Designing an antibody Fv against the ASC-1 transcription coactivator from Zitchvirus

A lysine on a strand near the N terminus stood out in this site, offering an antibody both backbone hydrogen bonds and a charged side chain. It belonged to the ASC-1 transcription coactivator from Zitchvirus, the target of this ranked series of Fv variants. However plausible they seem, the structures and binding effects described here were all computed, and none was measured.

Target sequence: MTNWKINLTDTEYATFARTEQQTLIRPRFDVQRGDGAAIYRDGTWMAGLEVIHVAQNVPGVEAGHLVITFRNRRLESTQRVADSYRERVGHLDRSNAALRGQITRLRNRLAATVTPS

Starting design: VH: EVQLVESGGGLVQPGGSLRLSCAASGFTFSDYYMNWVRQAPGKGLEWVGEIRTKKFSYTTHYAESVKGRFTISRDDSKNSLYLQMNSLKTEDTAVYYCARGKNTAKEIGRMSDDGMPWGQGTTVTVSS VL: DIVMTQTPLSLSVTPGQPASISCKSSQSSPDDALKLFLNWVLQKPGQSPQRLIYEASKRDSGVPDRFSGSGSGTDFTLKISRVEAEDVGVYYCMQNMNHITFGQGTKLEIK

A model of the two together, with the target as the first chain:
């Protein structure tokens, strides 16, 4: 499995973010299904994609070029980020409960020392 | 074989200026972003800044600690990278490394080509 | 900016024993893309830094297979299965997704 860098043209960028699958046409190179791609515009990283299909000799496409189909991994990454936030919220909730318990104990101690009978 | 050779380091007083150079060979210099990285005595590595290629108008980016005082430039015809350091402070004392950045020349490249070969460094001492 | 945090900052290992270094980033990428740009760099005493691992888990040319990298999201690990005397130095995790940032470094010593 190879991870590629792919620089988008302005035309390709205009349509890039509209679908979960992307199609690019490139001169032949050693790309295979399962390879990864780091997508760049103007030298800046845009996205990480997976190659899911590579077609050769496509009618209407310039000779010696491939039609490459990519899948956006965003849905899986979004799930991981959401799971990470759930874990962080759980930790914070437990920490807040512990701190509230400490505050209650300290408040009770203070009340016992300040309130003579 | 990729080689990066820094020069121009030395002793300078606070408030002074110094210009570092880096001579590159063994690769197509104009295809690559270039970086400066520094290491203060006994400390870790700190990114100083980058300069991009002609395709991206030689734009530069800097760490906040040097912004406004340091200027990165390059001369692709001489395979050379430069760091102009002005208003130097004692905390700028470090070994300064030249490091090769990303390859941006082709519509398609391999991620493995973004290795970061390093120079041997040149020492800058800012002291009264 | 992405902050890279290494643990431990110092490690003393008996030759032949394993070593493990953790690197955590301050943020993740929506596409799990940080691993594509996650590198491990070794600076041996008196030498310039050299890359060991790129793309979180791929060994650079000439790097012994006792070095392995793993991780995804925000959590990455470098392991040395059997530490040798030549492995002494400072190990940095480094990301180069946009601008370069380094971890604090982990000094590996032989005891």
């Amino acid at each position: 499995m190879t991870n590629w860098k792919i620089n988008l043209t302005d035309t390709e960028y205009a349509t890039f973010a509209r679908t979960e699958q992307q199609t690019l046409i490139r001169p032949r190179f050693d790309v295979q299904r399962g390879d990864g791609a780091a997508i760049y515009r103007d030298g800046t990283w845009m996205a990480g994609l997976e190659v899911i299909h590579v077609a050769q000799n496509v009618p209407g496409v310039e000779a010696g070029h491939l039609v490459i189909t990519f899948r956006n991994r965003r849905l899986e990454s979004t799930q991981r980020v959401a799971d990470s936030y759930r874990e962080r919220v759980g930790h914070l909730d437990r920490s807040n409960a512990a701190l509230r318990g400490q505050i209650t104990r300290l408040r009770n101690r203070l009340a016992a020392t300040v309130t003579p009978s | 074989e990729v080689q990066l050779v820094e020069s121009g380091g030395g002793l300078v007083q606070p408030g002074g200026s110094l210009r570092l150079s880096c001579a590159a060979s063994g690769f197509t210099f104009s295809d690559y972003y270039m970086n400066w990285v520094r290491q203060a005595p006994g400390k870790g590595l700190e990114w100083v800044g980058e300069i991009r290629t002609k395709k991206f108008s030689y734009t530069t980016h800097y760490a906040e600690s040097v912004k406004g005082r340091f200027t990165i430039s390059r001369d692709d015809s001489k395979n050379s990278l430069y760091l102009q350091m002005n208003s130097l402070k004692t905390e700028d004392t470090a070994v300064y490394y030249c490091a090769r950045g990303k390859n941006t020349a082709k519509e398609i490249g391999r991620m493995s080509d973004d290795g970061m070969p390093w120079g041997q460094g040149t020492t800058v001492t800012v002291s009264s | 900016d992405i902050v890279m945090t290494q643990t431990p900052l110092s490690l003393s290992v008996t030759p032949g024993q394993p070593a493990s270094i953790s690197c955590k980033s301050s943020q993740s990428s929506p596409d799990d893309a940080l691993k594509l740009f996650l590198n491990w760099v070794l600076q041996k005493p008196g030498q310039s830094p050299q890359r060991l691992i790129y793309e979180a888990s791929k060994r650079d040319s000439g790097v012994p297979d006792r070095f392995s990298g793993s991780g995804s999201g925000t959590d990455f690990t470098l392991k040395i299965s059997r530490v040798e005397a030549e492995d002494v130095g400072v190990y940095y995790c480094m990301q180069n997704m946009n601008h370069i940032t380094f971890g604090q470094g982990t000094k590996l010593e032989i005891k």

Residues are numbered sequentially along each chain, not by an antibody scheme, and those marked heavy or light belong to the binder. In the starting model, CDR-H3 ran alongside the target strand, pairing its backbone with that of target Asn3, Lys5 and Asn7, while heavy Asp114 formed a salt bridge with Lys5. The light chain lay against target Trp45 and also reached Asn3. Each round mutated the working design, meaning the best variant up to that point.

1. With heavy G109N/R110A introduced, the predicted affinity of the binder for the target fell sharply. Heavy Gly109 had paired with the backbone of target Lys5, and heavy Arg110 had rested on target Trp4. The variant could not be placed reliably on the target. Asparagine may have crowded the paired strands, or alanine may have been too small to cover the tryptophan, but the two effects could not be separated.

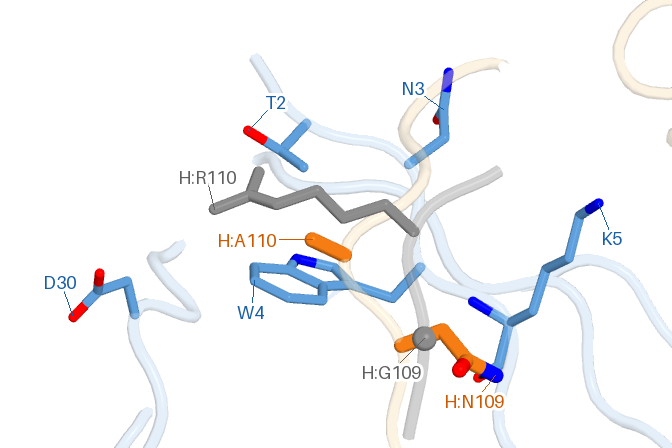
Heavy G109N/R110A near target Trp4, Lys5 and Asp30, with old side chains in gray, new ones in orange and target residues in blue. Throughout, dashed lines are the polar contacts of just the one model drawn; the text follows the consensus of the predictions, so the two can differ.

2. As I read the prediction, light A33F was a non-event for binding. The phenylalanine in CDR-L1 kept alanine's contact with target Trp45 and extended to Gly48 and Arg73. Heavy Arg110 also reached target Thr2, but light Asp31 lost its hydrogen bond to the Gly48 backbone. The gains and the loss may have cancelled, and alanine stayed.

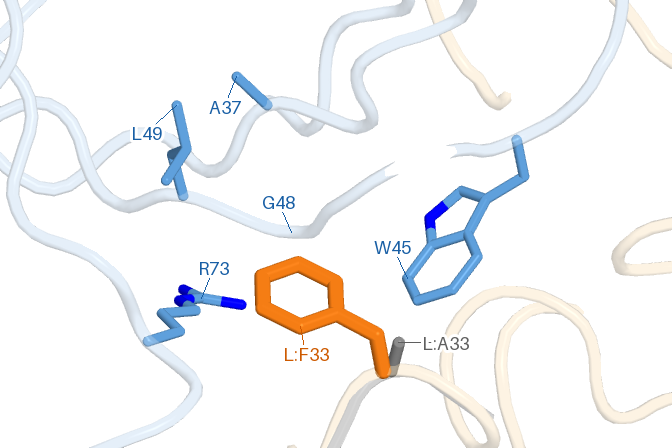
Light A33F with target Trp45, Gly48 and Arg73.

3. When heavy T104K/light D31G was applied, modelled binding persisted essentially unchanged. Heavy Thr104 had only grazed target Asn7, whereas lysine hydrogen-bonded to it. Glycine at light 31 gave up the hydrogen bond to target Gly48 and merely brushed Gly48 and Asn72. One polar contact was apparently traded for another, and neither mutation was kept.

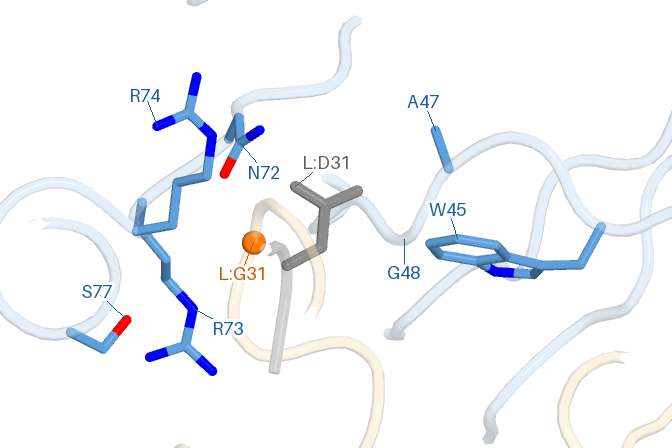
Light D31G with target Gly48, Asn72 and Arg73.

4. Following light E55K, the complex showed impaired binding in the prediction. Light Glu55, in CDR-L2, had lain against target Asn3 and hydrogen-bonded to it, and the variant gave no trustworthy model of the complex. A carboxylate can accept a hydrogen bond from an asparagine amide and lysine cannot, which probably contributed. The starting sequence remained the working design.

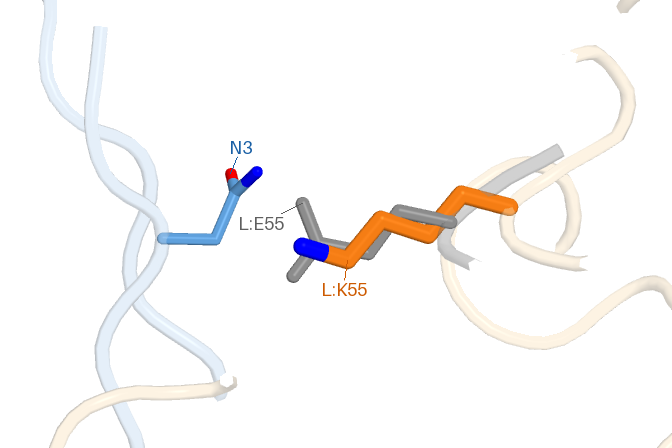
Light E55K with target Asn3.

5. Introducing heavy K102I/light D31N into the binder increased its predicted affinity for the target. Isoleucine in CDR-H3 lay against target Tyr40 as lysine had, but brought no charge to the ring. Light Asn31 exchanged the hydrogen bond to target Gly48 for packing against Asn72 and Arg73. Elsewhere, heavy Tyr33, Arg110 and Met111 settled against target Gly43, Thr2 and Ala38, respectively. The overall fit seemed closer, although neither mutation could be credited alone. Both entered the working design.

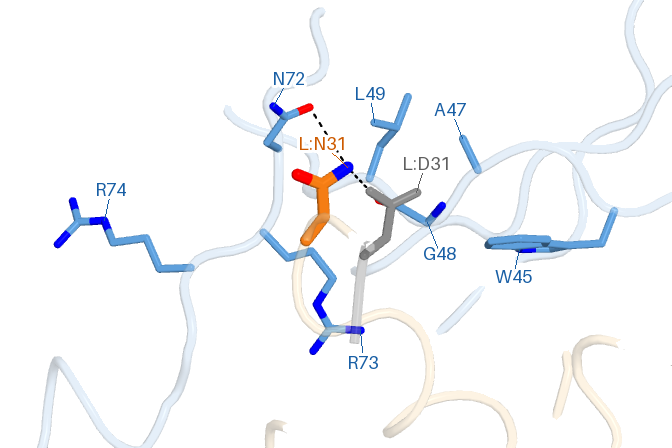
Light D31N with target Gly48, Asn72 and Arg73.

6. With heavy D114E introduced, computed affinity dropped steeply. Heavy Asp114, in CDR-H3, had formed the salt bridge to target Lys5, and with glutamate no dependable binding arrangement emerged. Since the charge was the same, the extra methylene probably misplaced the carboxylate or disturbed the loop. Aspartate was retained.

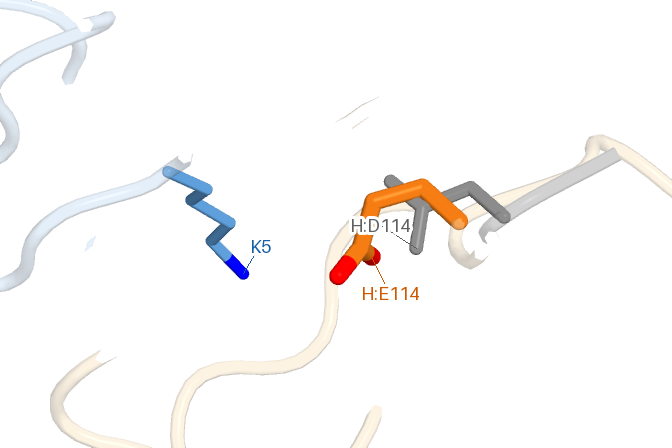
Heavy D114E with target Lys5.

7. The way I saw it, heavy R110L was a large loss for predicted binding. In the working design, this CDR-H3 arginine lay across target Thr2 and Trp4 and formed a salt bridge with Asp30. The variant's position on the target was uncertain. Leucine offers hydrophobic surface but lacks arginine's reach and charge, as did the alanine of round 1, suggesting that nonpolar packing alone was insufficient here. Arginine stayed.

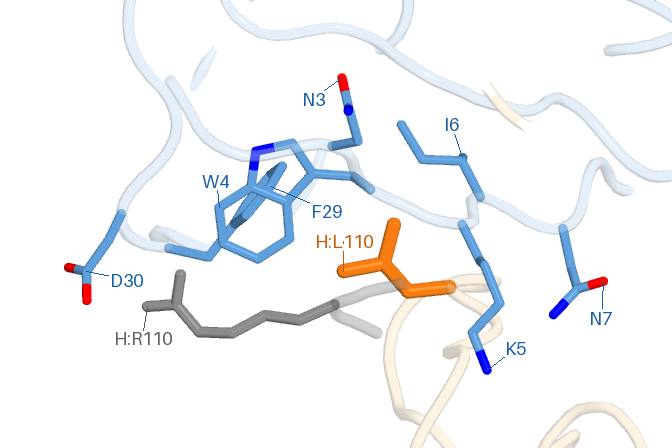
Heavy R110L, laid onto the earlier design's pose, with target Trp4, Phe29 and Asp30.

8. When heavy E107S was applied, contact with the target was predicted to weaken greatly. Heavy Glu107, in CDR-H3, had shared a backbone hydrogen bond with target Asn7, and the variant yielded no credible complex. Serine could make the same bond, so that contact did not explain the result. In the starting model the glutamate had also formed a salt bridge with target Arg26, hinting that its charge mattered. The mutation was dropped.

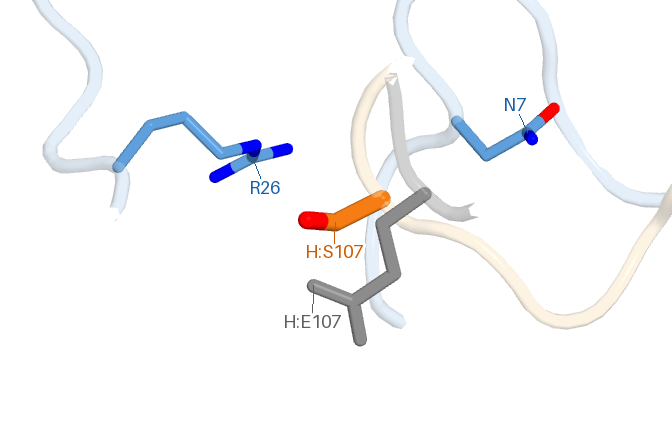
Heavy E107S with target Asn7 and Arg26.

9. Following light N31D/L36F, the complex showed severely impaired binding in the calculation. In CDR-L1, Asn31 had leaned on target Asn72 and Arg73, and Leu36 on target Asn3 and Arg73. No new contacts could be assigned with confidence. Aspartate at light 31 had been accommodated in the starting design, so the bulkier phenylalanine was the likelier cause, though it was never tested alone. Neither was carried forward.

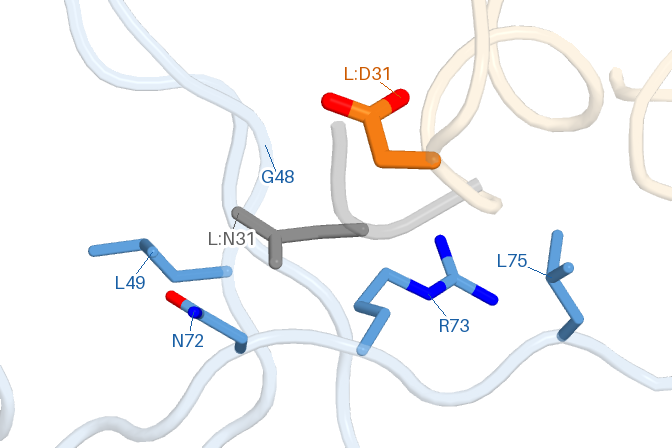
Light N31D, laid onto the earlier design's pose, with target Gly48, Asn72 and Arg73.

10. Introducing heavy Y33I/light N31S decreased the binder's expected affinity. Heavy Tyr33, in CDR-H1, had sat against target Gly43 and hydrogen-bonded to its backbone, whereas isoleucine, with no hydroxyl, scarcely reached it. Light Ser31 left target Asn72 and Arg73 and only skimmed Arg74. Heavy Asn103 gained a backbone hydrogen bond to target Asn7, which apparently did not compensate for the shorter side chains. The working design was unchanged.

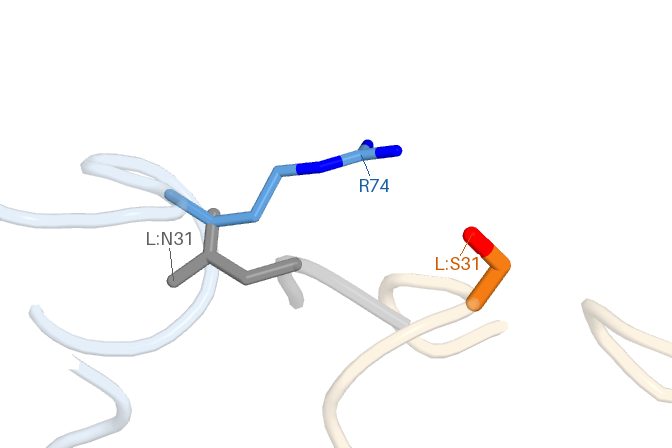
Light N31S with target Arg74, the old binder being laid onto the new pose.

11. With light D32F introduced, predicted affinity rose. Light Asp32, in CDR-L1, had rested on target Leu75, while the phenylalanine made only glancing contact with Gly48. Heavy Met111 also drew away from target Ala38, and light Asn31 from target Asn72. These contacts did not account for the gain, though removing a charge from beside a partly nonpolar surface may have helped. The mutation joined the working design.

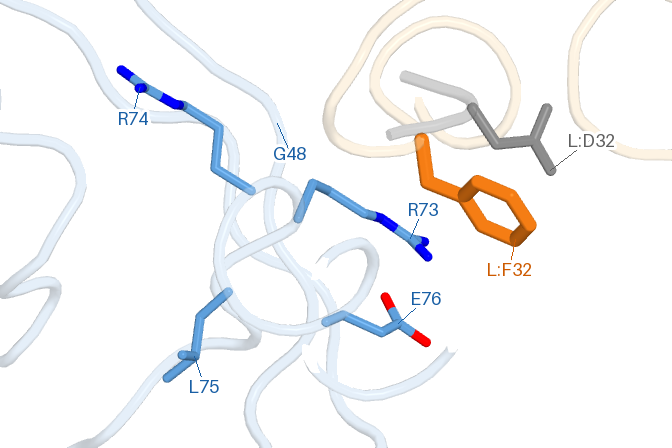
Light D32F with target Gly48, Arg73 and Leu75.

12. To my eye, heavy I102M made no real difference to predicted binding. Methionine kept the contact with target Tyr40 and added Lys5. Heavy Ile108 reached target Ile6, while heavy Tyr33 lost its packing against target Gly43. Either hydrophobic side chain seemed adequate beside the Tyr40 ring, and isoleucine stayed.

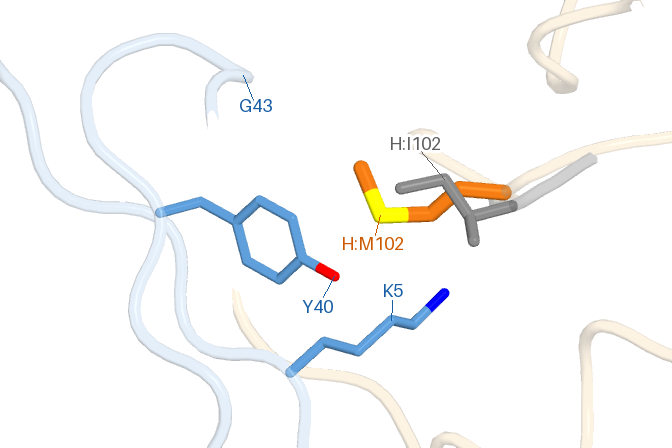
Heavy I102M with target Lys5, Tyr40 and Gly43.

13. When heavy T104L was applied, contact with the target was expected to strengthen. Heavy Thr104, in CDR-H3, had by now made a backbone hydrogen bond to target Asn7. Leucine instead nestled among target Lys5, Tyr40 and Gly43, while heavy Phe56 gained contact with target Asn7 and heavy Ile108 with target Ile6. The aromatic ring and the aliphatic stem of Lys5 plausibly suited a nonpolar neighbour better than threonine or the lysine tried in round 3. Leucine was carried forward.

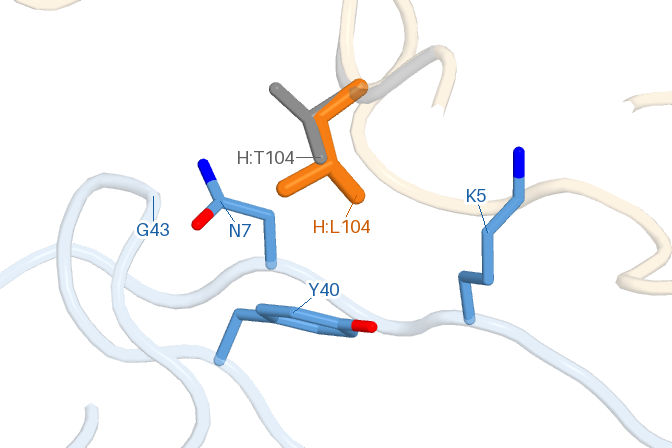
Heavy T104L with target Lys5, Asn7, Tyr40 and Gly43, the old binder being laid onto the new pose.

14. Following light F37D, the modelled complex showed much the same binding. Light Phe37, in CDR-L1, had covered target Ala38 and Trp45, whereas aspartate hydrogen-bonded to Trp45. Heavy Glu107 gained a hydrogen bond to target Asn7, and light Leu36 reached target Gly36 and Ala37. These additions may have offset the missing ring, and the mutation was not adopted.

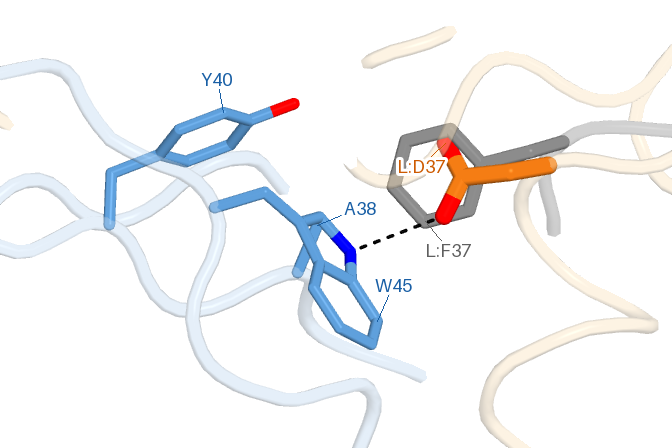
Light F37D with target Ala38, Tyr40 and Trp45.

The best design overall was that of round 13, carrying heavy K102I/T104L and light D31N/D32F. Its predicted binding was far better than that of the start, and its interface was modelled with confidence. In that model light Phe32 lay against target Gly36, Leu49 and Glu50, a possible explanation for round 11.

Final design: VH: EVQLVESGGGLVQPGGSLRLSCAASGFTFSDYYMNWVRQAPGKGLEWVGEIRTKKFSYTTHYAESVKGRFTISRDDSKNSLYLQMNSLKTEDTAVYYCARGINLAKEIGRMSDDGMPWGQGTTVTVSS VL: DIVMTQTPLSLSVTPGQPASISCKSSQSSPNFALKLFLNWVLQKPGQSPQRLIYEASKRDSGVPDRFSGSGSGTDFTLKISRVEAEDVGVYYCMQNMNHITFGQGTKLEIK

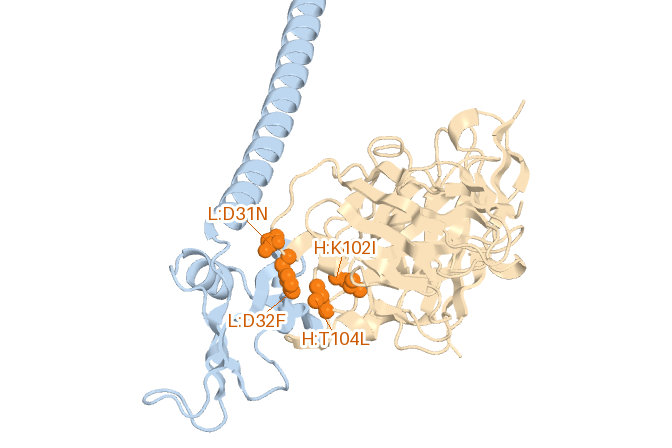
The whole final complex, with the target in pale blue, the binder in pale orange and the side chains that differ from the start as orange spheres.

For this target, the predictions favored a CDR-H3 paired with the backbone of target Asn3, Lys5 and Asn7 through heavy Met111, Gly109 and Glu107. Around that pairing they favored particular charged side chains: glutamate at heavy 107, arginine at heavy 110 for target Trp4 and Asp30, and the short aspartate at heavy 114 for target Lys5. Glutamate at light 55 supplied a hydrogen-bond partner for target Asn3.

They also favored hydrophobic side chains, namely leucine at heavy 104 beside target Tyr40 and phenylalanine at light 32, with isoleucine and methionine serving about equally at heavy 102. Support for heavy Tyr33 and Gly109 and for light Asn31 and Leu36 came only from paired mutations. Light 33 and 37, beside target Trp45, tolerated quite different chemistry. The changes to avoid, by these predictions, were removing the charged side chains at heavy 107 or 110, lengthening the acid at heavy 114, and reversing the charge at light 55.